# Side-chain preferences of an antibody interface with a Digenea TPR protein

The target was a TPR_REGION domain-containing protein from Digenea, possibly a single domain of it: RAAFYQNRAAAKENQRQYESAIEDCSLALSLTPHYLKALNRRAHLYEKLKKWDECLLDMTACCIFEKFKNADNIVFMDQVLKTIGQLKAQEERSKLLHELPSASFIRNYLR

The starting binder was an antibody Fv: VH: EVQLVESGGGLVQPGGSLRLSCAASGFTLNDYVMHWVRQSPGKGLEWVARIIPKYGNTRYADSVKGRFTISADTSKNTAYLQMNSLRAEDTAIYYCSRAYNTSRKGMGYWGQGTLVTVSS VL: DIQMTQSPILLSASVGDRVTITCRASQDIDDYLAWYQQRTNGSPRLLIYSTDDLASGVPSRFSGSRSGTDFTLTISSLQPEDIADYYCQQRYGSSGTFGAGTKVEIK

Here is the predicted structure of the unmutated complex.
């Protein structure tokens, strides 16, 4: 039964067994895909583990099932999007810096 | 540490106006949903208004619609409640509260409240 | 608009008693129900969110449950520090309406 797995996930979350709690949320969702309580829990667990892409998918599903009428979930979804965007921007800036030629390279090239 | 500090309460005559402030620290206001909740004798806790500062989206209780305006200044990390056309029944302690970032979690952070008294 | 009907208004019990407070939602709100405690001269304190999840630092004697649109807060063994007002709040809509409250006192 889906509620059994969701309740076991809650107990595991309280014991800070986050990966195992996610597995139980996933089992609950395999039985009842529209189970908002399990979706919300798994999104929060993914947030704790900084798994932002997985968190976004679960929170987006919540918002869709709620027909975007729940303002708190929309704000959270946007916060996760902002975090993903910031992380991707930092990654792109780091790549750009590593790809920039050194001052010595440029001096040598111009000679 | 998350903190919310309300200010601006006081004594005001019926028909008057007052602006409440909710100074937030320990988090970025623009990332949350901010609420005003009031408490008067005989009514308990009554939700008043909320704002999603990022979008400027607001909602109001029917009892205050048209008279109160919730707003936010993200540069000052402060939410406001402008109260116009005040009535005796608006007398209450006004709390600001931050809703956690999902509806799953409820209102985990509350200020200490500011008293508004509407009386002749 | 989602109405929250809370009962009883006043609850007198002895230390050690199991006490229950009930809230009925006027429509299905799924699990989006929170419970708050407010002691004399204090601000509200979140006890329970999502029907049955305890907030940080809340003693395990507090629990929540749901049957359809009926929600229950239970204190398994009432303690003197549990003298307070208790409120439910629906969190399904953006408005966040509260029940009228329950005053818990020691007889």
């Amino acid at each position: 039964r889906a509620a059994f797995y969701q309740n076991r996930a809650a107990a595991k979350e309280n014991q800070r067994q986050y990966e195992s709690a996610i597995e139980d949320c996933s089992l609950a969702l395999s039985l009842t895909p529209h189970y908002l309580k399990a979706l919300n829990r798994r999104a929060h667990l993914y947030e704790k583990l900084k798994k932002w892409d997985e968190c976004l998918l679960d929170m987006t599903a919540c918002c869709i099932f709620e027909k975007f009428k729940n303002a708190d979930n929309i704000v959270f979804m946007d916060q996760v999007l902002k975090t993903i965007g910031q992380l991707k921007a930092q990654e792109e800036r780091s790549k750009l810096l590593h790809e920039l030629p050194s001052a010595s390279f440029i001096r040598n090239y111009l000679r | 540490e998350v903190q919310l500090v309300e200010s601006g309460g006081g004594l005001v005559q019926p028909g008057g106006s007052l602006r409440l402030s909710c100074a937030a620290s320990g988090f970025t206001l623009n990332d949350y949903v901010m609420h005003w909740v009031r408490q008067s004798p005989g009514k308990g806790l009554e939700w008043v208004a909320r704002i999603i500062p990022k979008y400027g989206n607001t909602r109001y209780a029917d009892s205050v619609k048209g008279r109160f305006t919730i707003s936010a200044d993200t540069s000052k990390n402060t939410a406001y409640l402008q109260m116009n056309s005040l009535r005796a029944e608006d007398t209450a302690i006004y709390y600001c509260s931050r809703a956690y970032n999902t509806s799953r979690k409820g209102m985990g952070y509350w200020g200490q409240g500011t008293l508004v008294t509407v009386s002749s | 608009d989602i109405q929250m009907t809370q009962s009883p208004i006043l609850l007198s019990a002895s230390v050690g008693d199991r006490v229950t407070i009930t809230c009925r939602a006027s429509q299905d709100i799924d699990d989006y129900l929170a419970w708050y405690q407010q002691r004399t001269n204090g601000s509200p304190r979140l006890l329970i969110y999502s029907t049955d999840d305890l907030a940080s630092g809340v003693p395990s004697r507090f629990s929540g449950s749901r049957s359809g649109t009926d929600f229950t807060l239970t204190i398994s063994s009432l303690q003197p520090e549990d003298i307070a007002d208790y409120y439910c709040q629906q969190r399904y809509g953006s408005s966040g309406t509260f029940g009228a409250g329950t005053k818990v006192e020691i007889k």

The site comprised helical residues L36, K37, N40, R41, H44, E66, A71, D72, N73, V75, F76 and Q79, and loop residues Y35, K69 and N70. Target residues carry no prefix, while H: and L: mark the antibody's heavy and light chains, each numbered sequentially. All structures and binding outcomes here came from prediction, not experiment.

## CDR-L3

The swap L:R91→A was predicted to be deleterious. Arginine had formed a salt bridge with D72, which alanine cannot make, and the variant could not be placed reliably on the target.

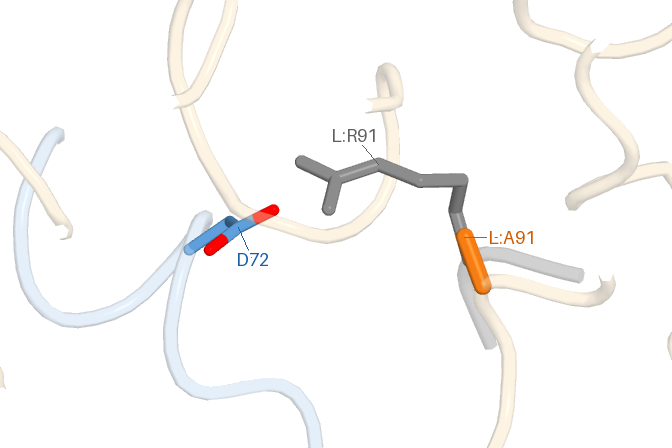
L:R91→A near D72, overlaid on the earlier pose, with the old side chain gray, the new one orange and target residues blue. The close-ups each come from a single predicted structure, whose polar contacts are dashed; the text goes by what most predictions agree on, which may be fewer bonds.

With L:S94→T, predicted affinity also decreased. Serine had only grazed K69, and the variant's pose was uncertain, so the contacts did not explain the cost of an extra methyl group.

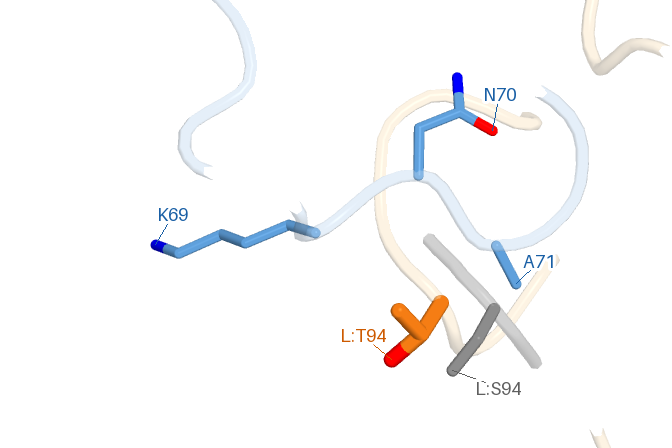
L:S94→T with K69, N70 and A71.

## CDR-H2, CDR-L1 and CDR-L2

H:Y55→S was expected to enhance affinity greatly. Tyrosine had rested against D78 and hydrogen-bonded to it, whereas serine only brushed V75 and Q79. Since a gain accompanied lost contacts, the ring may have hindered seating against this helix. This became the best design so far.

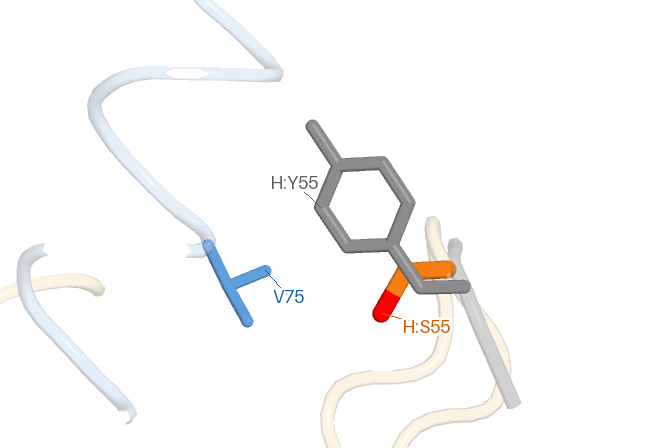
H:Y55→S near V75, with the old binder overlaid on the new pose.

The calculation strongly disfavored L:D30→P/L:D53→S. Proline retained the contact with L36, and L:Y92 gained one with N70, but serine gave up the salt bridges from L:D53 to K37 and R41. Losing an acid beside two basic residues was a plausible cause, although the swaps were not separated.

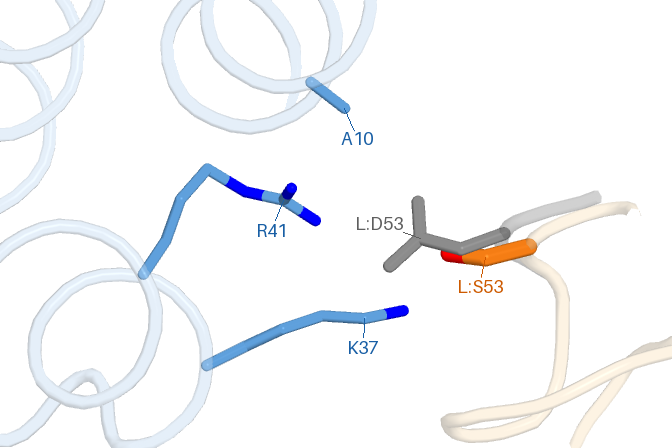
L:D53→S with A10, K37 and R41.

## CDR-H3 and the neighboring CDR-H2

Predicted binding was much weaker with H:T102→F. Threonine had nestled against M59 and F76, while the variant had no dependable pose. The ring may not have fitted the loop as it then sat.

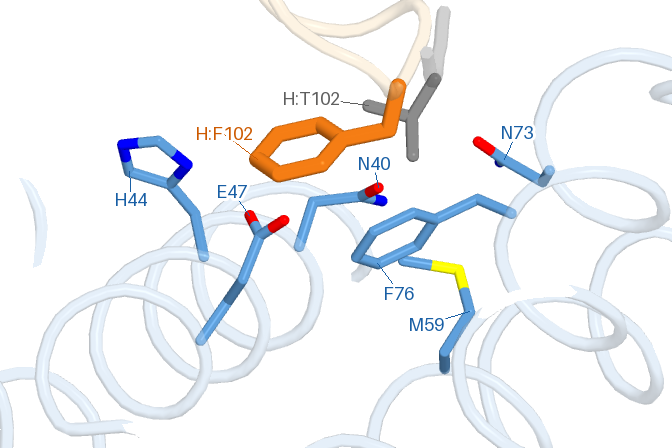
H:T102→F with N40, H44, E47, M59, N73 and F76.

H:S103→M was predicted to be highly deleterious. Serine had hydrogen-bonded to N70 and made a backbone hydrogen bond with N73. Methionine lay against D72 instead, and H:R104 lost contact with H44, suggesting that a long nonpolar chain suited this polar spot poorly.

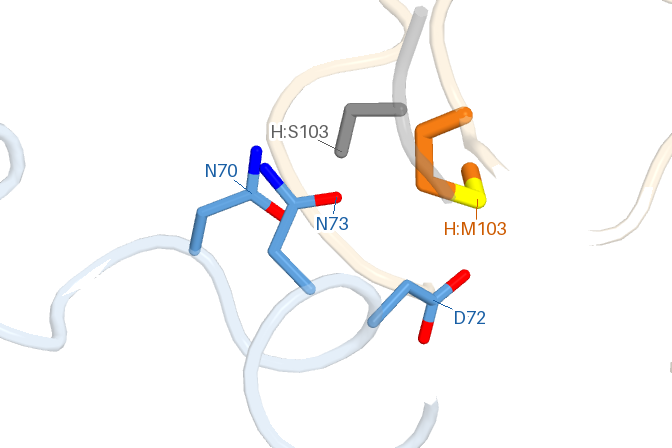
H:S103→M with N70, D72 and N73.

Predicted affinity decreased with H:Y100→E. Tyrosine had lain against H44 and hydrogen-bonded to both H44 and E47. Glutamate scarcely reached H44, and its charge may have been unwelcome near E47.

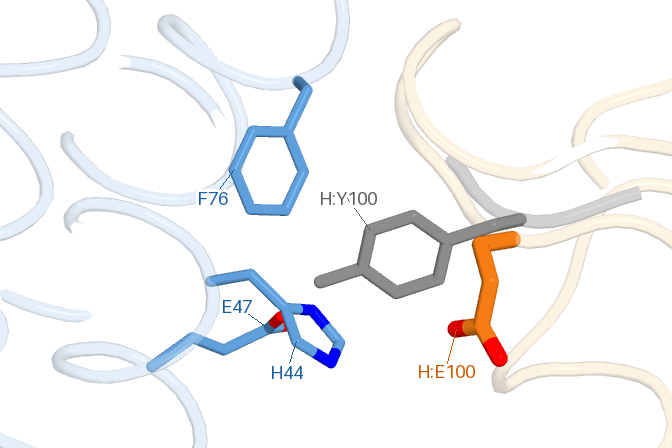
H:Y100→E with H44, E47 and F76.

H:S103→Q was expected to reduce affinity sharply. Glutamine preserved the hydrogen bond to N70 but not the backbone bond with N73. Together with the methionine result, this suggested that polarity was insufficient and small size mattered.

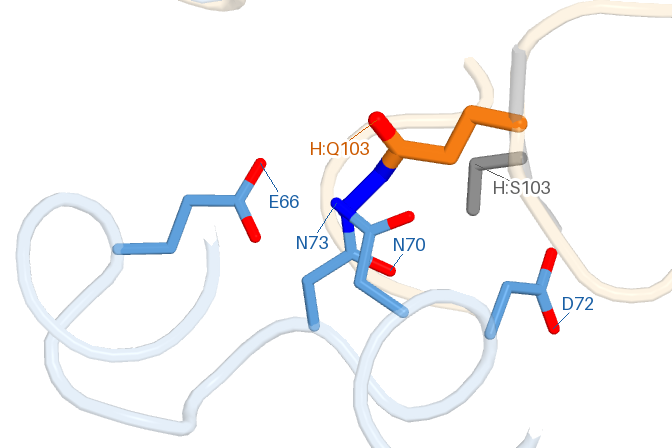
H:S103→Q with E66, N70, D72 and N73.

H:K54→Y was disfavored by the calculation. Lysine had contacted Q79, and tyrosine touched both Q79 and K82. The added contact brought no benefit, perhaps because a flexible, positively charged side chain better suited the vicinity of D78.

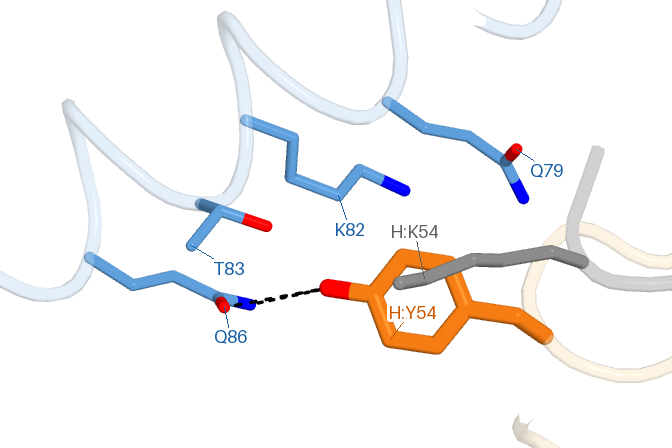
H:K54→Y with Q79, K82, T83 and Q86.

H:A99→I was predicted to be beneficial. Alanine had made no persistent contact, whereas isoleucine reached D72, and the pose shifted. H:V33 and H:I52 gained contact with A71, and H:D31 gained a backbone hydrogen bond with Q79. Meanwhile, the H:R50 salt bridge to D72, the H:N101 contact with F76 and the H:S103 hydrogen bond to N70 disappeared. The branched side chain probably encouraged a better overall fit along the helix, and this design became the best so far.

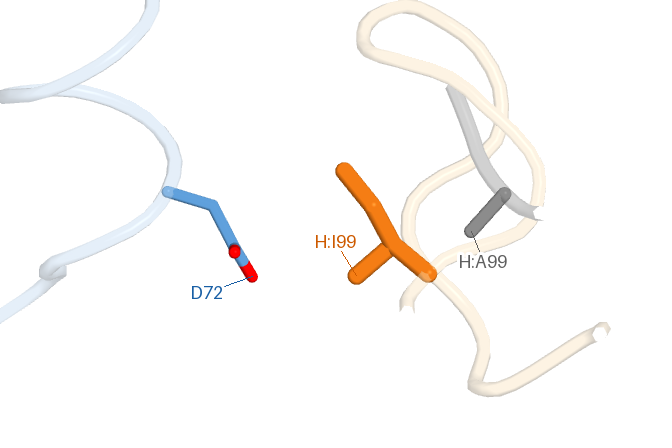
H:A99→I beside D72.

## The D72 helix and its surroundings

H:K54→R/L:S50→T was predicted to be neutral and was not carried forward. In the shifted pose lysine had formed a salt bridge with D78, whereas arginine sat near the like-charged K82. Threonine kept the backbone hydrogen bond with K37, as a main-chain interaction can. The contacts did not explain why losing the bridge had so little net effect.

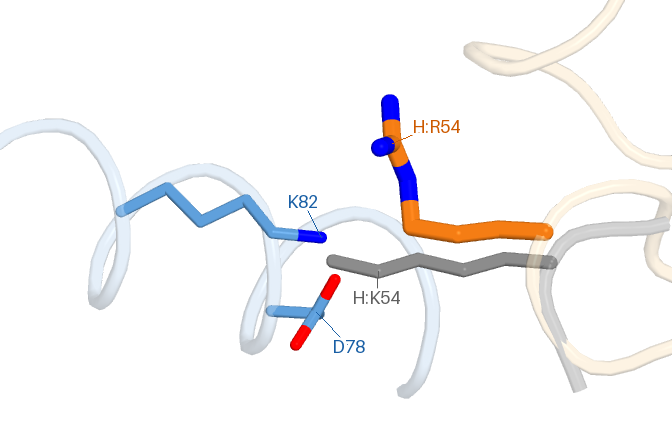
H:K54→R with D78 and K82.

Predicted affinity decreased steeply with H:L29→F/H:K105→G. Neither residue at H:29 touched the target consistently. Lysine had leaned on D72 and hydrogen-bonded to N73, and glycine did neither. H:T102 also lost its backbone hydrogen bond with H44, although H:S103 gained contacts with H44 and M59, and H:D31 with Q79. Removing lysine was the likelier cause, but an indirect effect of phenylalanine could not be excluded.

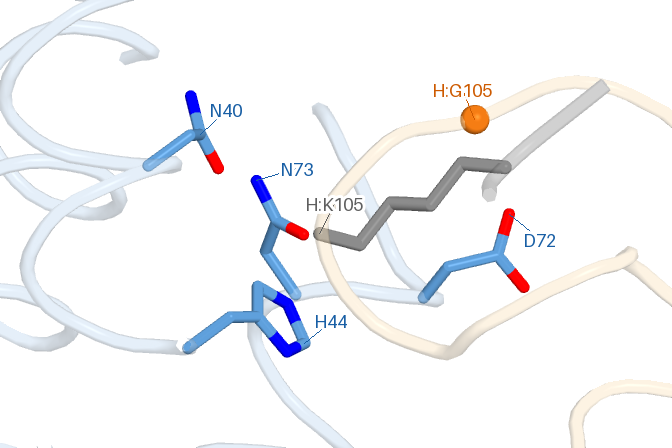
H:K105→G with N40, H44, D72 and N73.

For H:R50→Y, predicted binding was weaker. Tyrosine pressed against A71, which arginine had only skimmed, but the H:T102 backbone bond with H44 and the H:K105 contact with D72 were lost. Arginine may therefore have helped indirectly to position CDR-H3.

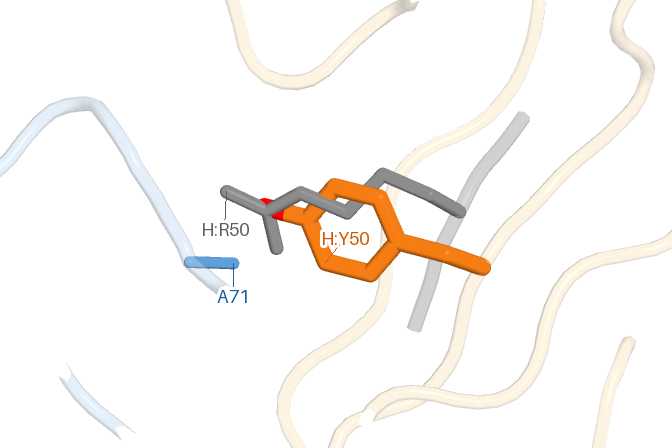
H:R50→Y beside A71.

L:R91→M was strongly disfavored by the calculation. A backbone hydrogen bond with N70 appeared, but the salt bridge to D72 was gone. Since neither short alanine nor long methionine could stand in for arginine, its positive charge was probably what counted.

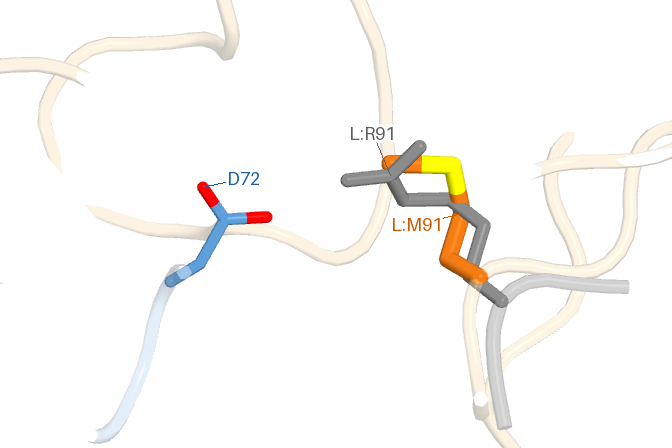
L:R91→M near D72.

Predicted affinity increased with H:T102→F/L:S94→E, which became the best design so far. Phenylalanine kept threonine's backbone hydrogen bond with H44 and its contact with F76, while extending across D72, V75 and Q79. Glutamate settled against K69, a complementary charge that serine had hardly met. H:T102→F alone had been strongly disfavored before H:A99→I, so the shifted pose may have made room for the ring, or glutamate may have supplied the gain. Neither swap could be credited individually.

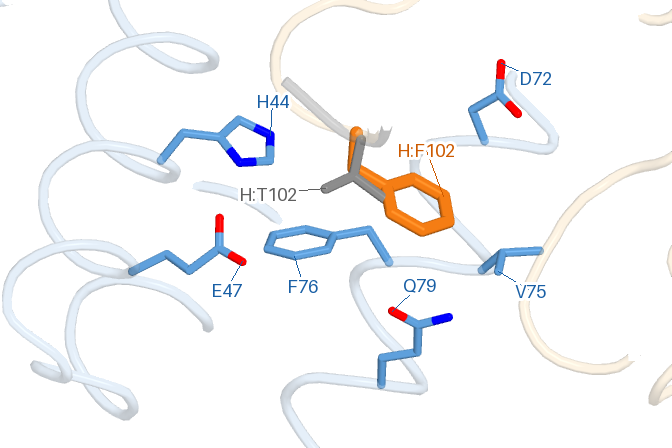
H:T102→F with H44, E47, D72, V75, F76 and Q79.

H:R50→Q was expected to reduce affinity substantially. Glutamine, like arginine, made only glancing contact with A71. H:V33 gained contact with V75, but H:K105 lost its contact with D72, as it had with tyrosine at H:50. Both replacements removed a positive charge, which may have helped organize this region.

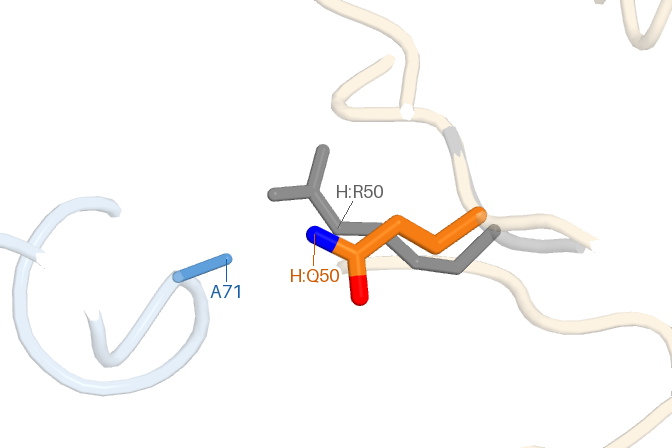
H:R50→Q beside A71.

## The assembled interface

The best design overall carried H:Y55→S/H:A99→I/H:T102→F/L:S94→E. Its predicted binding was much stronger than that of the starting Fv, and its interface was modelled with confidence.

Its sequence was: VH: EVQLVESGGGLVQPGGSLRLSCAASGFTLNDYVMHWVRQSPGKGLEWVARIIPKSGNTRYADSVKGRFTISADTSKNTAYLQMNSLRAEDTAIYYCSRIYNFSRKGMGYWGQGTLVTVSS VL: DIQMTQSPILLSASVGDRVTITCRASQDIDDYLAWYQQRTNGSPRLLIYSTDDLASGVPSRFSGSRSGTDFTLTISSLQPEDIADYYCQQRYGESGTFGAGTKVEIK

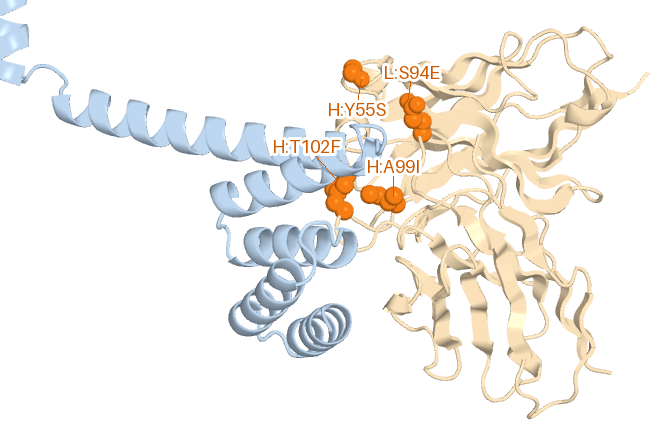
The whole final complex, with the target pale blue, the binder pale orange and side chains that differ from the start as orange spheres.

## What the target wants from a binder

The predictions favored surrounding D72 with a salt bridge from L:R91, a branched hydrophobic residue at H:99 and the long side chain of H:K105, which also hydrogen-bonded to N40 and N73. Arginine was preferred at H:50 despite little direct contact. Along the same helix, H:V33 and H:I52 offered nonpolar contact to A71, and serine was much preferred to tyrosine at H:55. Phenylalanine at H:102 covered V75 and F76, but was favored only in the company of H:I99 and L:E94.

On the light-chain side, the favored designs met basic residues with acids: L:D52 and L:D53 at K37 and R41, and L:E94 at K69. L:Y32, never varied, hydrogen-bonded to N40 and E66.

The calculations argued against neutralizing L:R91 or H:R50 and against tyrosine at H:54. In the earlier pose they also disfavored long side chains at H:103 and glutamate at H:100. Paired swaps warned, less conclusively, against shortening H:K105 or removing the charge of L:D53. Added contacts alone did not ensure stronger predicted binding.